The starting design is a 75-residue minibinder that rests mainly its first and third helices against the target, the ribonuclease VapC from a Chloroflexota bacterium.

Target: MPVFLDTNIILRHLLRDDEEKAYRCKDFLSQLEQAKIKARTSDIVIHEVVFVLERTYRQPKAEIRDLLLPIILFPGLILPGKRQYARAFDLYVGKNISFADASNAALMERLNITEVVSYDLHFDRIEGLKRIEP

Starting binder: MSEEDEEYLKQFQLMLKLMKAIKKNSSTEEVKEAFEEFVEFLKKASSLSKDDKQFEIDIAEKMLDNFLKEKKKKQ

Predicted complex (target, then binder):
């Protein structure tokens, strides 16, 4: 069973608020990048990292993409459906929508779902998706 | 679209619902309801192994416990 990659390992590396721990986290993540080890994570972890960077550390959306997307795509990181995050970040940065909405839209796009039944007007901002009211 | 894809989409959307309730500091009842909906869906999912289901449930439980702890501190 691969080990679990927790939110704090990613955040310690990205924020570098404890230099010794940041170095250790960087080394661990480098091994995932090189596929020397495998670690599993969850969509929950990805969304927690984005929330913390955006709300607590007030990082711009494009910086969050540049920091996190490469880590998500590390060959050693096991995350089902991780391919959608490239598109999710494009929408998050380019359409000025929440990461939750961007991620949902990216997944629907990958699955060829082009219509959504919803009263949520935020879907109108997403190119290629048609909002339908009941 | 495969049954596996449909299950992942629903799982993902229920996860987003739970996380939204937590981040907005919704009532304990609303957050517990979203949590239970997510967990019950995972238990029924046919495309995930027992270990994969428990892995996601454990993460969601940790998130709920932290929310409840923070809610008590603000009383």
């Amino acid at each position: 069973m691969p080990v679990f990659l927790d939110t704090n390992i990613i955040l310690r590396h990205l924020l570098r608020d404890d230099e010794e721990k940041a170095y250790r986290c960087k080394d661990f993540l480098s091994q995932l990048e090189q596929a020397k080890i495998k670690a599993r994570t969850s969509d929950i972890v990805i969304h927690e990292v984005v929330f913390v960077l955006e709300r607590t550390y007030r990082q711009p959306k494009a910086e969050i993409r540049d920091l996190l997307l490469p880590i998500i795509l590390f060959p050693g990181l096991i995350l089902p459906g991780k391919r959608q995050y490239a598109r999710a970040f494009d929408l998050y940065v380019g359409k000025n929508i929440s990461f939750a909405d961007a991620s949902n839209a990216a997944l629907m796009e990958r699955l060829n779902i082009t219509e959504v039944v919803s009263y949520d007007l935020h879907f109108d901002r997403i190119e290629g998706l048609k909002r339908i009211e009941p | 679209m495969s049954e596996e894809d449909e299950e992942y989409l629903k799982q993902f959307q229920l996860m987003l619902k739970l996380m939204k309730a937590i981040k907005k500091n919704s009532s304990t009842e609303e957050v517990k309801e979203a949590f239970e909906e997510f967990v019950e869906f995972l238990k029924k999912a046919s495309s995930l192994s027992k270990d994969d289901k428990q892995f996601e449930i454990d993460i969601a439980e940790k998130m709920l416990d932290n929310f409840l702890k923070e809610k008590k501190k603000k009383q």

Binder helix 1 follows the target helices bearing H47 and L107, helix 3 reaches from target F4 to I44, and helix 2 adds a touch on I44. Every structure and outcome here is computed, and none has been checked by experiment. All substitutions are in the binder, and each trial is made on, and compared with, the best design so far, the incumbent.

## Trial 1: Both ends of helix 1

Binder D5 rests on target L111, and K23 on target F51. What do D5Y and K23E do together? Predicted affinity is far lower, and no reliable pose emerges. Reversing a charge near acidic target E48 may contribute, though either substitution could be responsible.

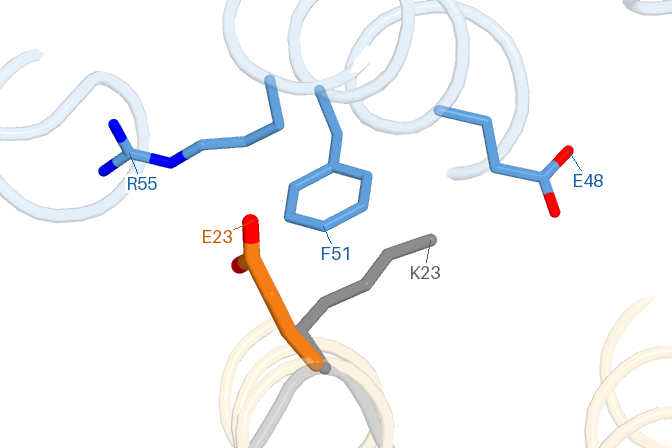
K23E overlaid on the earlier pose near target E48, F51 and R55, with the old side chain gray, the new one orange and target residues blue. Here and below, any dashes link polar atoms that lie close in one sampled model; a bond that most other predictions lack is treated as absent in the text.

## Trial 2: Aromatic to aliphatic

Binder Y8 hydrogen-bonds to target D43 and Q84 and touches L107, while F12 covers target D43, S103 and L107. How do Y8L and F12I fare? They rank far worse, without a dependable pose. Greasiness alone probably cannot replace two rings and a hydroxyl.

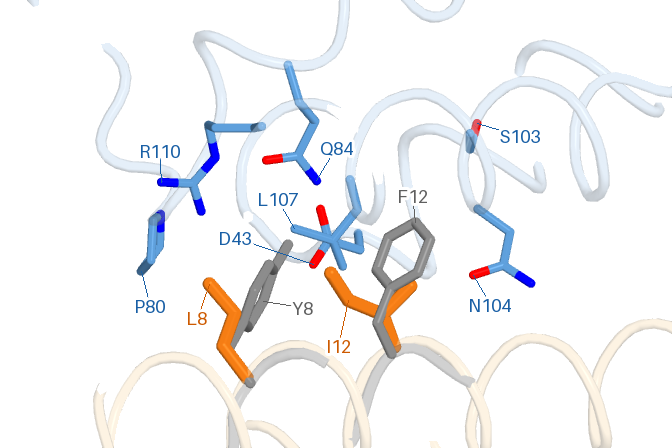
F12I and Y8L overlaid on the earlier pose near target D43, Q84, S103 and L107.

## Trial 3: Two amides

Beside binder Y8 and its hydrogen bonds, M15 lies against target D43, I44 and H47. What about Y8N with M15Q? The pair is predicted to be strongly deleterious, and its placement is uncertain. Amides can hydrogen-bond, but likely offer too little nonpolar surface here.

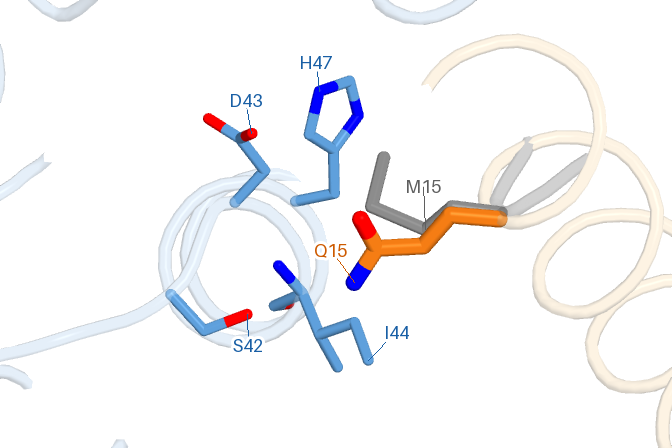
M15Q overlaid on the earlier pose near target D43, I44 and H47.

## Trial 4: Light contacts on helix 3

Binder A60 only grazes target I44, and K62 target D6. What follows from A60G and K62E? They are expected to reduce affinity. G60 still grazes I44, E62 finds no steady partner, and binder Q13 loses its hydrogen bond to target N104. Glycine may loosen the helix, and acidic D6 may repel glutamate.

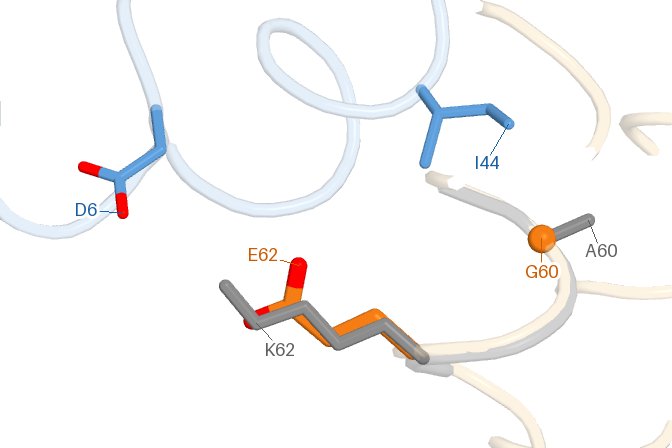
A60G and K62E with target D6 and I44.

## Trial 5: Two glutamines

Binder F55 sits against target F4, T41 and S42, and Y8 bonds to target D43 and Q84. Where do Y8Q and F55Q leave the design? It ranks far worse and has no trustworthy pose, perhaps because both contacting helices lose a ring at once.

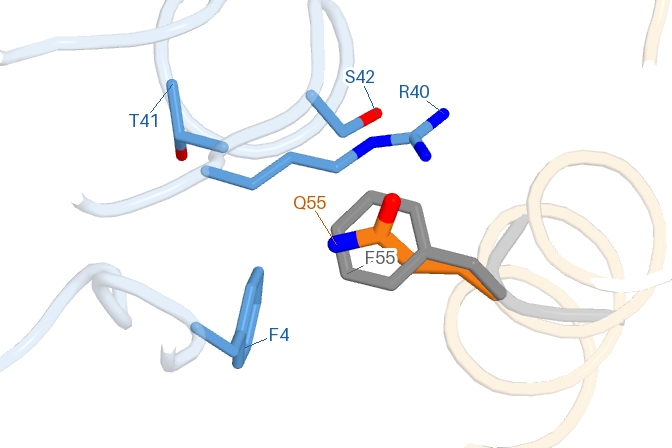
F55Q overlaid on the earlier pose near target F4, R40, T41 and S42.

## Trial 6: The middle of helix 1

Binder Q13 hydrogen-bonds to target N104, and L16 touches target A100 and N104. What is the effect of Q13T with L16N? Predicted affinity is lower. T13 hardly reaches N104, while N16 bonds to target H47, S103, N104 and the A100 backbone. Those new bonds may not repay the cost of stripping water from an amide.

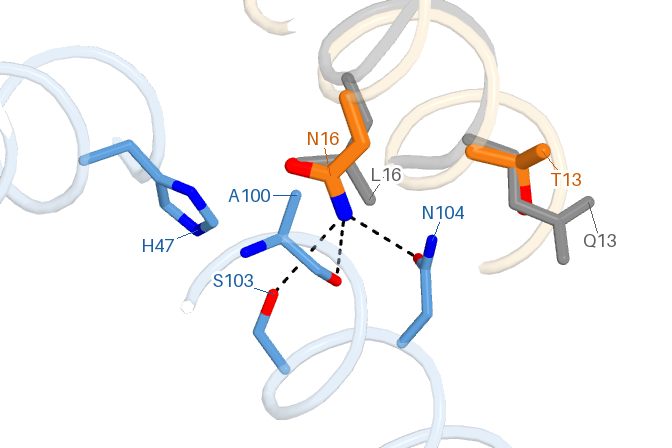
L16N and Q13T with target H47, A100, S103 and N104.

## Trial 7: Moving a ring

Binder F12 covers target D43, S103 and L107, and M19 meets target I44, H47 and E48. How does F12S with M19F compare? It ranks worse. F19 reaches target F51 in place of I44, S12 retains only faint contacts, and binder Y8 and Q13 each lose a hydrogen bond. The new ring apparently cannot make up for the old.

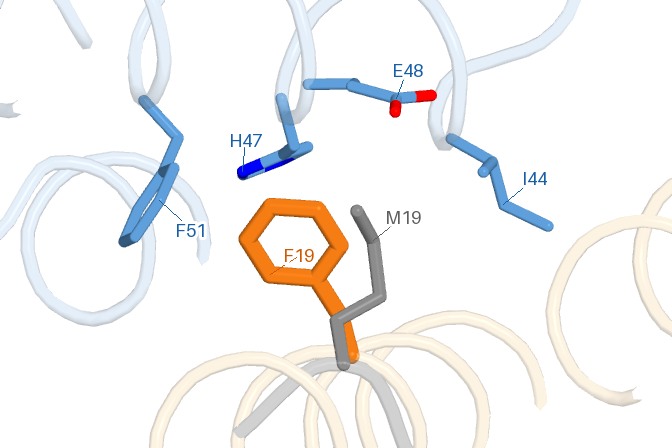
M19F with target I44, H47, E48 and F51.

## Trial 8: Branched side chains

Binder M19 spans target I44, H47 and E48, and D51 touches target M1. What happens with M19V and D51I? Predicted affinity is much lower, with no convincing pose. Valine may be too short, or D51 may matter at the start of its helix.

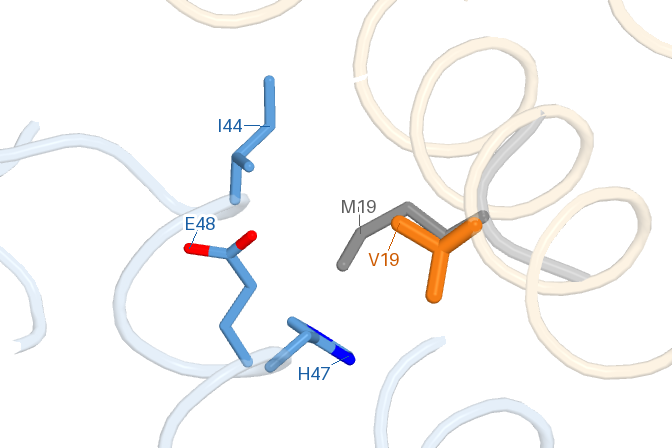
M19V overlaid on the earlier pose near target I44, H47 and E48.

## Trial 9: Smaller polar residues

Binder K20 has no steady partner, and I59 leans on target I44. What comes of K20N and I59T? The pair ranks better and becomes the incumbent. N20 brushes target A100, T59 keeps I44, and binder F55 gains target V45. The smaller threonine may let helix 3 settle closer, though neither substitution is tested alone.

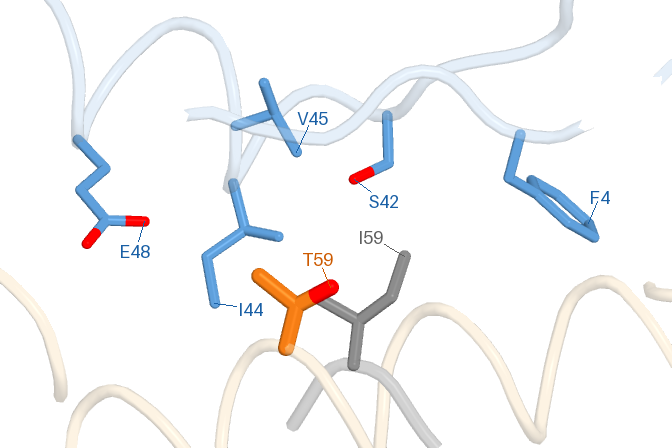
I59T with target F4, S42, I44, V45 and E48.

## Trial 10: Neighbors on helix 3

Binder F55 now touches target F4, D6, T41, S42 and V45, while E56 skims target S42, D43 and I44. How do F55I and E56Y perform? They are expected to reduce affinity sharply. Y56 lies against S42 and I44, but I55 keeps only F4, suggesting that isoleucine fills this hollow poorly.

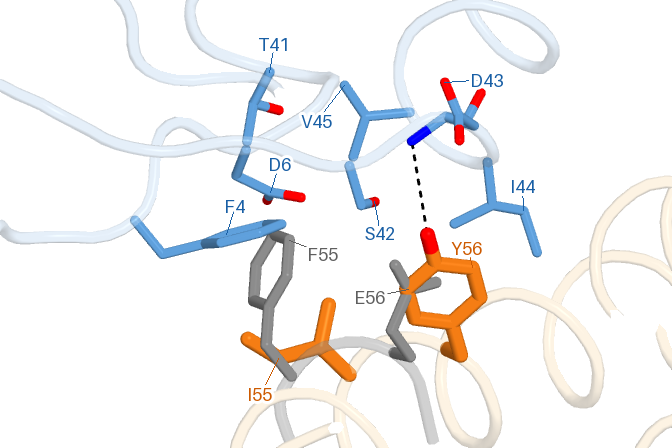
F55I and E56Y with target F4, S42, I44 and V45.

## Trial 11: An amide and a hydroxyl

Binder L16 contacts target A100 and N104, and F55 fills the hollow beside target V45. What do L16Q and F55Y bring? The variant ranks far worse. Q16 keeps only A100, and Y55 bonds to the target P2 backbone, touching F4 and R40 but leaving V45. The hydroxyl may displace the ring, and polarity at 16 may also cost.

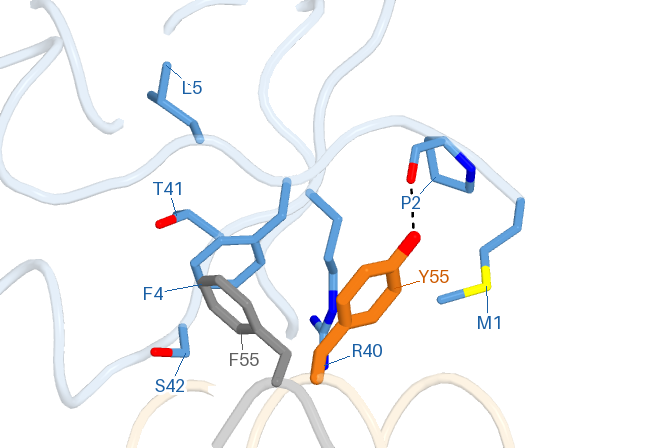
F55Y with target P2, F4 and R40.

## Trial 12: Shifting charges

Binder F12 covers target D43, S103 and L107, and D52 forms a salt bridge with target R40. What results from F12K and D52A? They are predicted to be highly deleterious. K12 keeps S103 and L107 without pairing with D43, and A52 loses the bridge. Partly burying an unpaired charge plausibly adds to that loss.

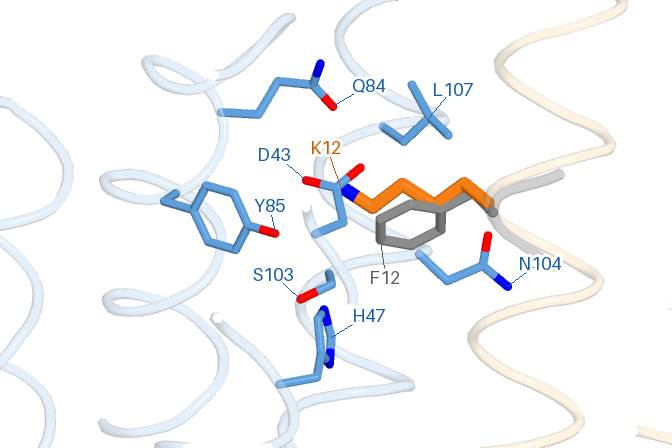
F12K with target D43, S103 and L107.

## Trial 13: Shorter side chains

Binder Y8 bonds to target D43 and touches L107, and K23 rests on target F51. How does the design respond to Y8V and K23S? Predicted affinity is far lower. S23 retains F51, but V8 keeps only L107, and binder M1 and L9 leave target L111. Tyrosine may help seat this end of the helix.

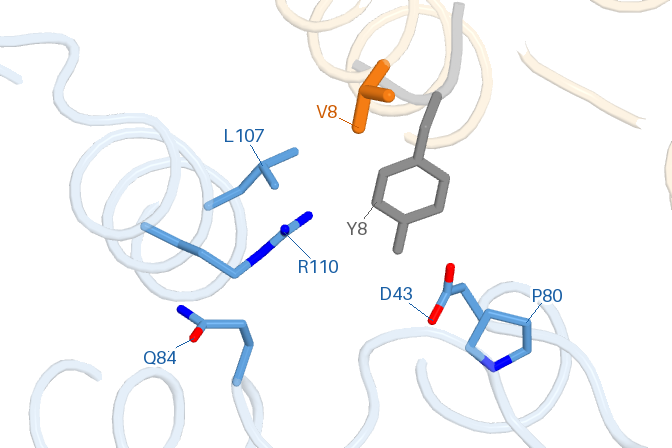
Y8V with target D43, Q84 and L107.

## Trial 14: Flexible side chains

Binder L9 lies on target L107 and L111, and F55 in the hollow by target F4 and V45. What about L9K with F55M? The pair is predicted to be neutral, so the incumbent stays. K9 adds target M108 and I113, presumably through its hydrocarbon stem, while M55 touches only target F4 and R40. A gain may offset a loss, or both may be tolerated.

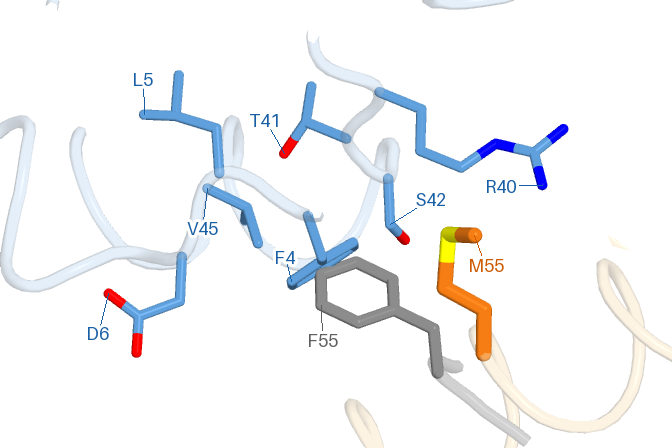
F55M with target F4, R40 and V45.

## Trial 15: Around target I44

Binder M15 meets target D43, I44 and H47, and T59 also touches I44. Where do M15H and T59V rank? Far worse, with no reliable pose. Since valine resembles both residues already accommodated at 59, the rigid, polar histidine is the likelier cause.

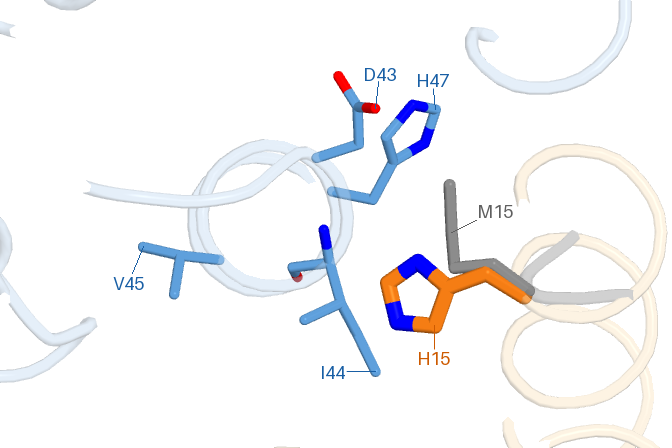
M15H overlaid on the earlier pose near target D43, I44 and H47.

## Trial 16: One larger, one smaller

Binder Y8 and M15 both contact target D43, with Y8 also on L107 and M15 on I44 and H47. What do Y8W and M15A do? They are expected to reduce affinity greatly, and the pose is uncertain. Tryptophan lacks the hydroxyl, and alanine probably leaves a gap.

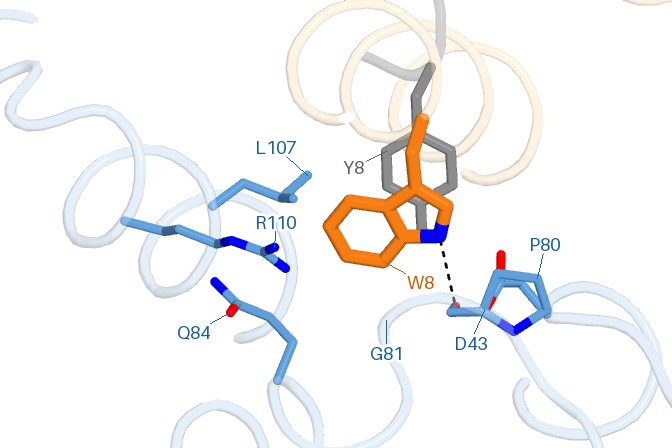
Y8W with target D43, Q84 and L107.

## Trial 17: Two lysines

Binder K24 has no steady target contact, and K62 grazes target D6. How do K24E and K62R fare? They are predicted to be beneficial and are carried forward. E24 remains without a partner, while R62 hydrogen-bonds to target T7 and forms a salt bridge with E48. Arginine's reach and multiple donors likely suit this acidic patch, though E24 could help indirectly.

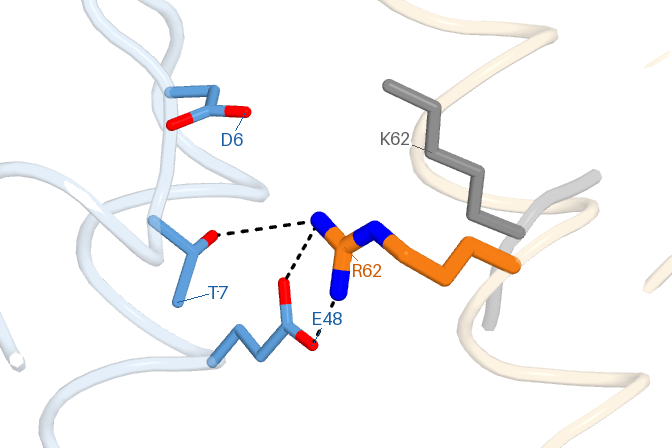
K62R with target D6, T7 and E48.

## Trial 18: Two phenylalanines

Binder F12 covers target D43, S103 and L107, and F55 spreads from target F4 to V45. What follows from F12L with F55M? Predicted affinity is much lower. L12 loses S103, M55 keeps only F4, and binder Q13 no longer bonds to target N104. F55M belonged to a neutral pair earlier, so suspicion falls on F12L, although the backgrounds differ.

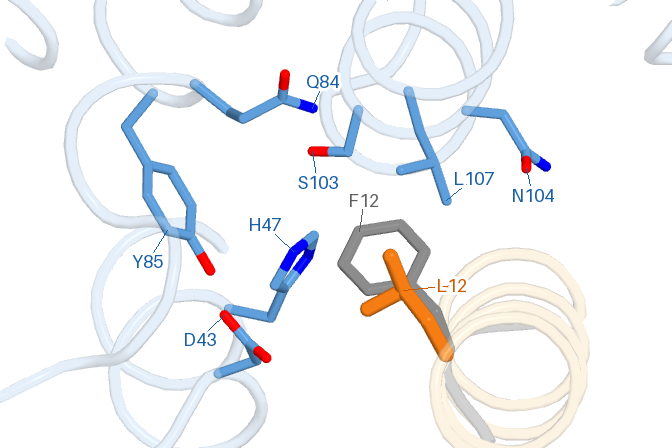
F12L with target D43, S103 and L107.

## Trial 19: Added nonpolar surface

Binder L9 rests on target L107 and L111, and N66 brushes target E48. What is the effect of L9F and N66I? The variant ranks about the same and is not kept. F9 adds target M108 and I113, I66 has no steady partner, and binder E70 pairs with target R55. These extra contacts do not explain the unchanged ranking.

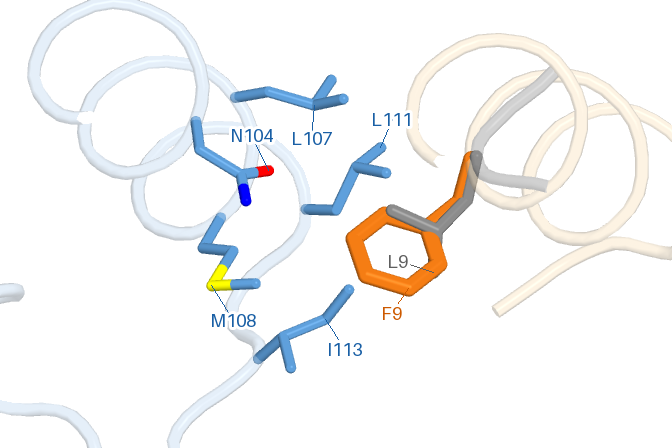
L9F with target L107, M108, L111 and I113.

## The resulting design

The best design, from trial 17, carries K20N, K24E, I59T and K62R. It ranks better than the start and has a confidently predicted interface.

Final binder: MSEEDEEYLKQFQLMLKLMNAIKENSSTEEVKEAFEEFVEFLKKASSLSKDDKQFEIDTAERMLDNFLKEKKKKQ

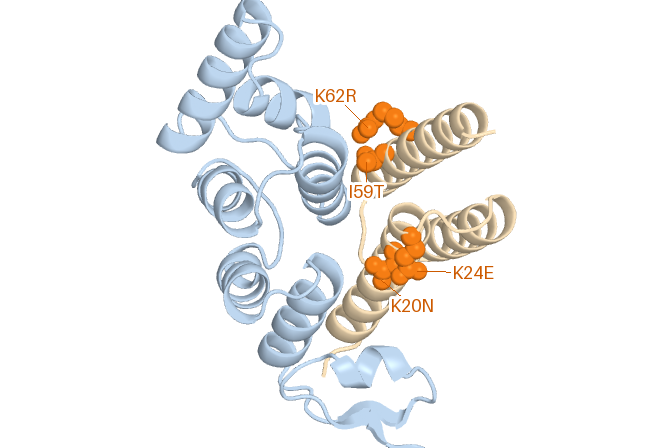
The whole final complex, with the target pale blue, the binder pale orange and the side chains that differ from the start as orange spheres.

## What this target wants

Because substitutions came in pairs, preferences at single positions are inferences. On binder helix 1, the predictions favor tyrosine at 8 to bond with target D43, phenylalanine at 12 over target S103 and L107, and methionine at 15 against target I44 and H47. They also favor keeping binder L16 and M19 for packing, and Q13 for its bond to target N104. Position 9 appears more permissive.

On binder helix 3, they favor aspartate at 52 facing target R40, phenylalanine at 55 between target F4 and V45, threonine at 59 on target I44, and arginine at 62 for target T7 and E48. Methionine at 55 is tolerated in only one pairing.

The predictions argue against replacing the rings at binder 8 and 12, putting polar side chains at 15 and 16, or placing acids at 23 and 62. Extra hydrogen bonds or contacts do not by themselves raise predicted affinity.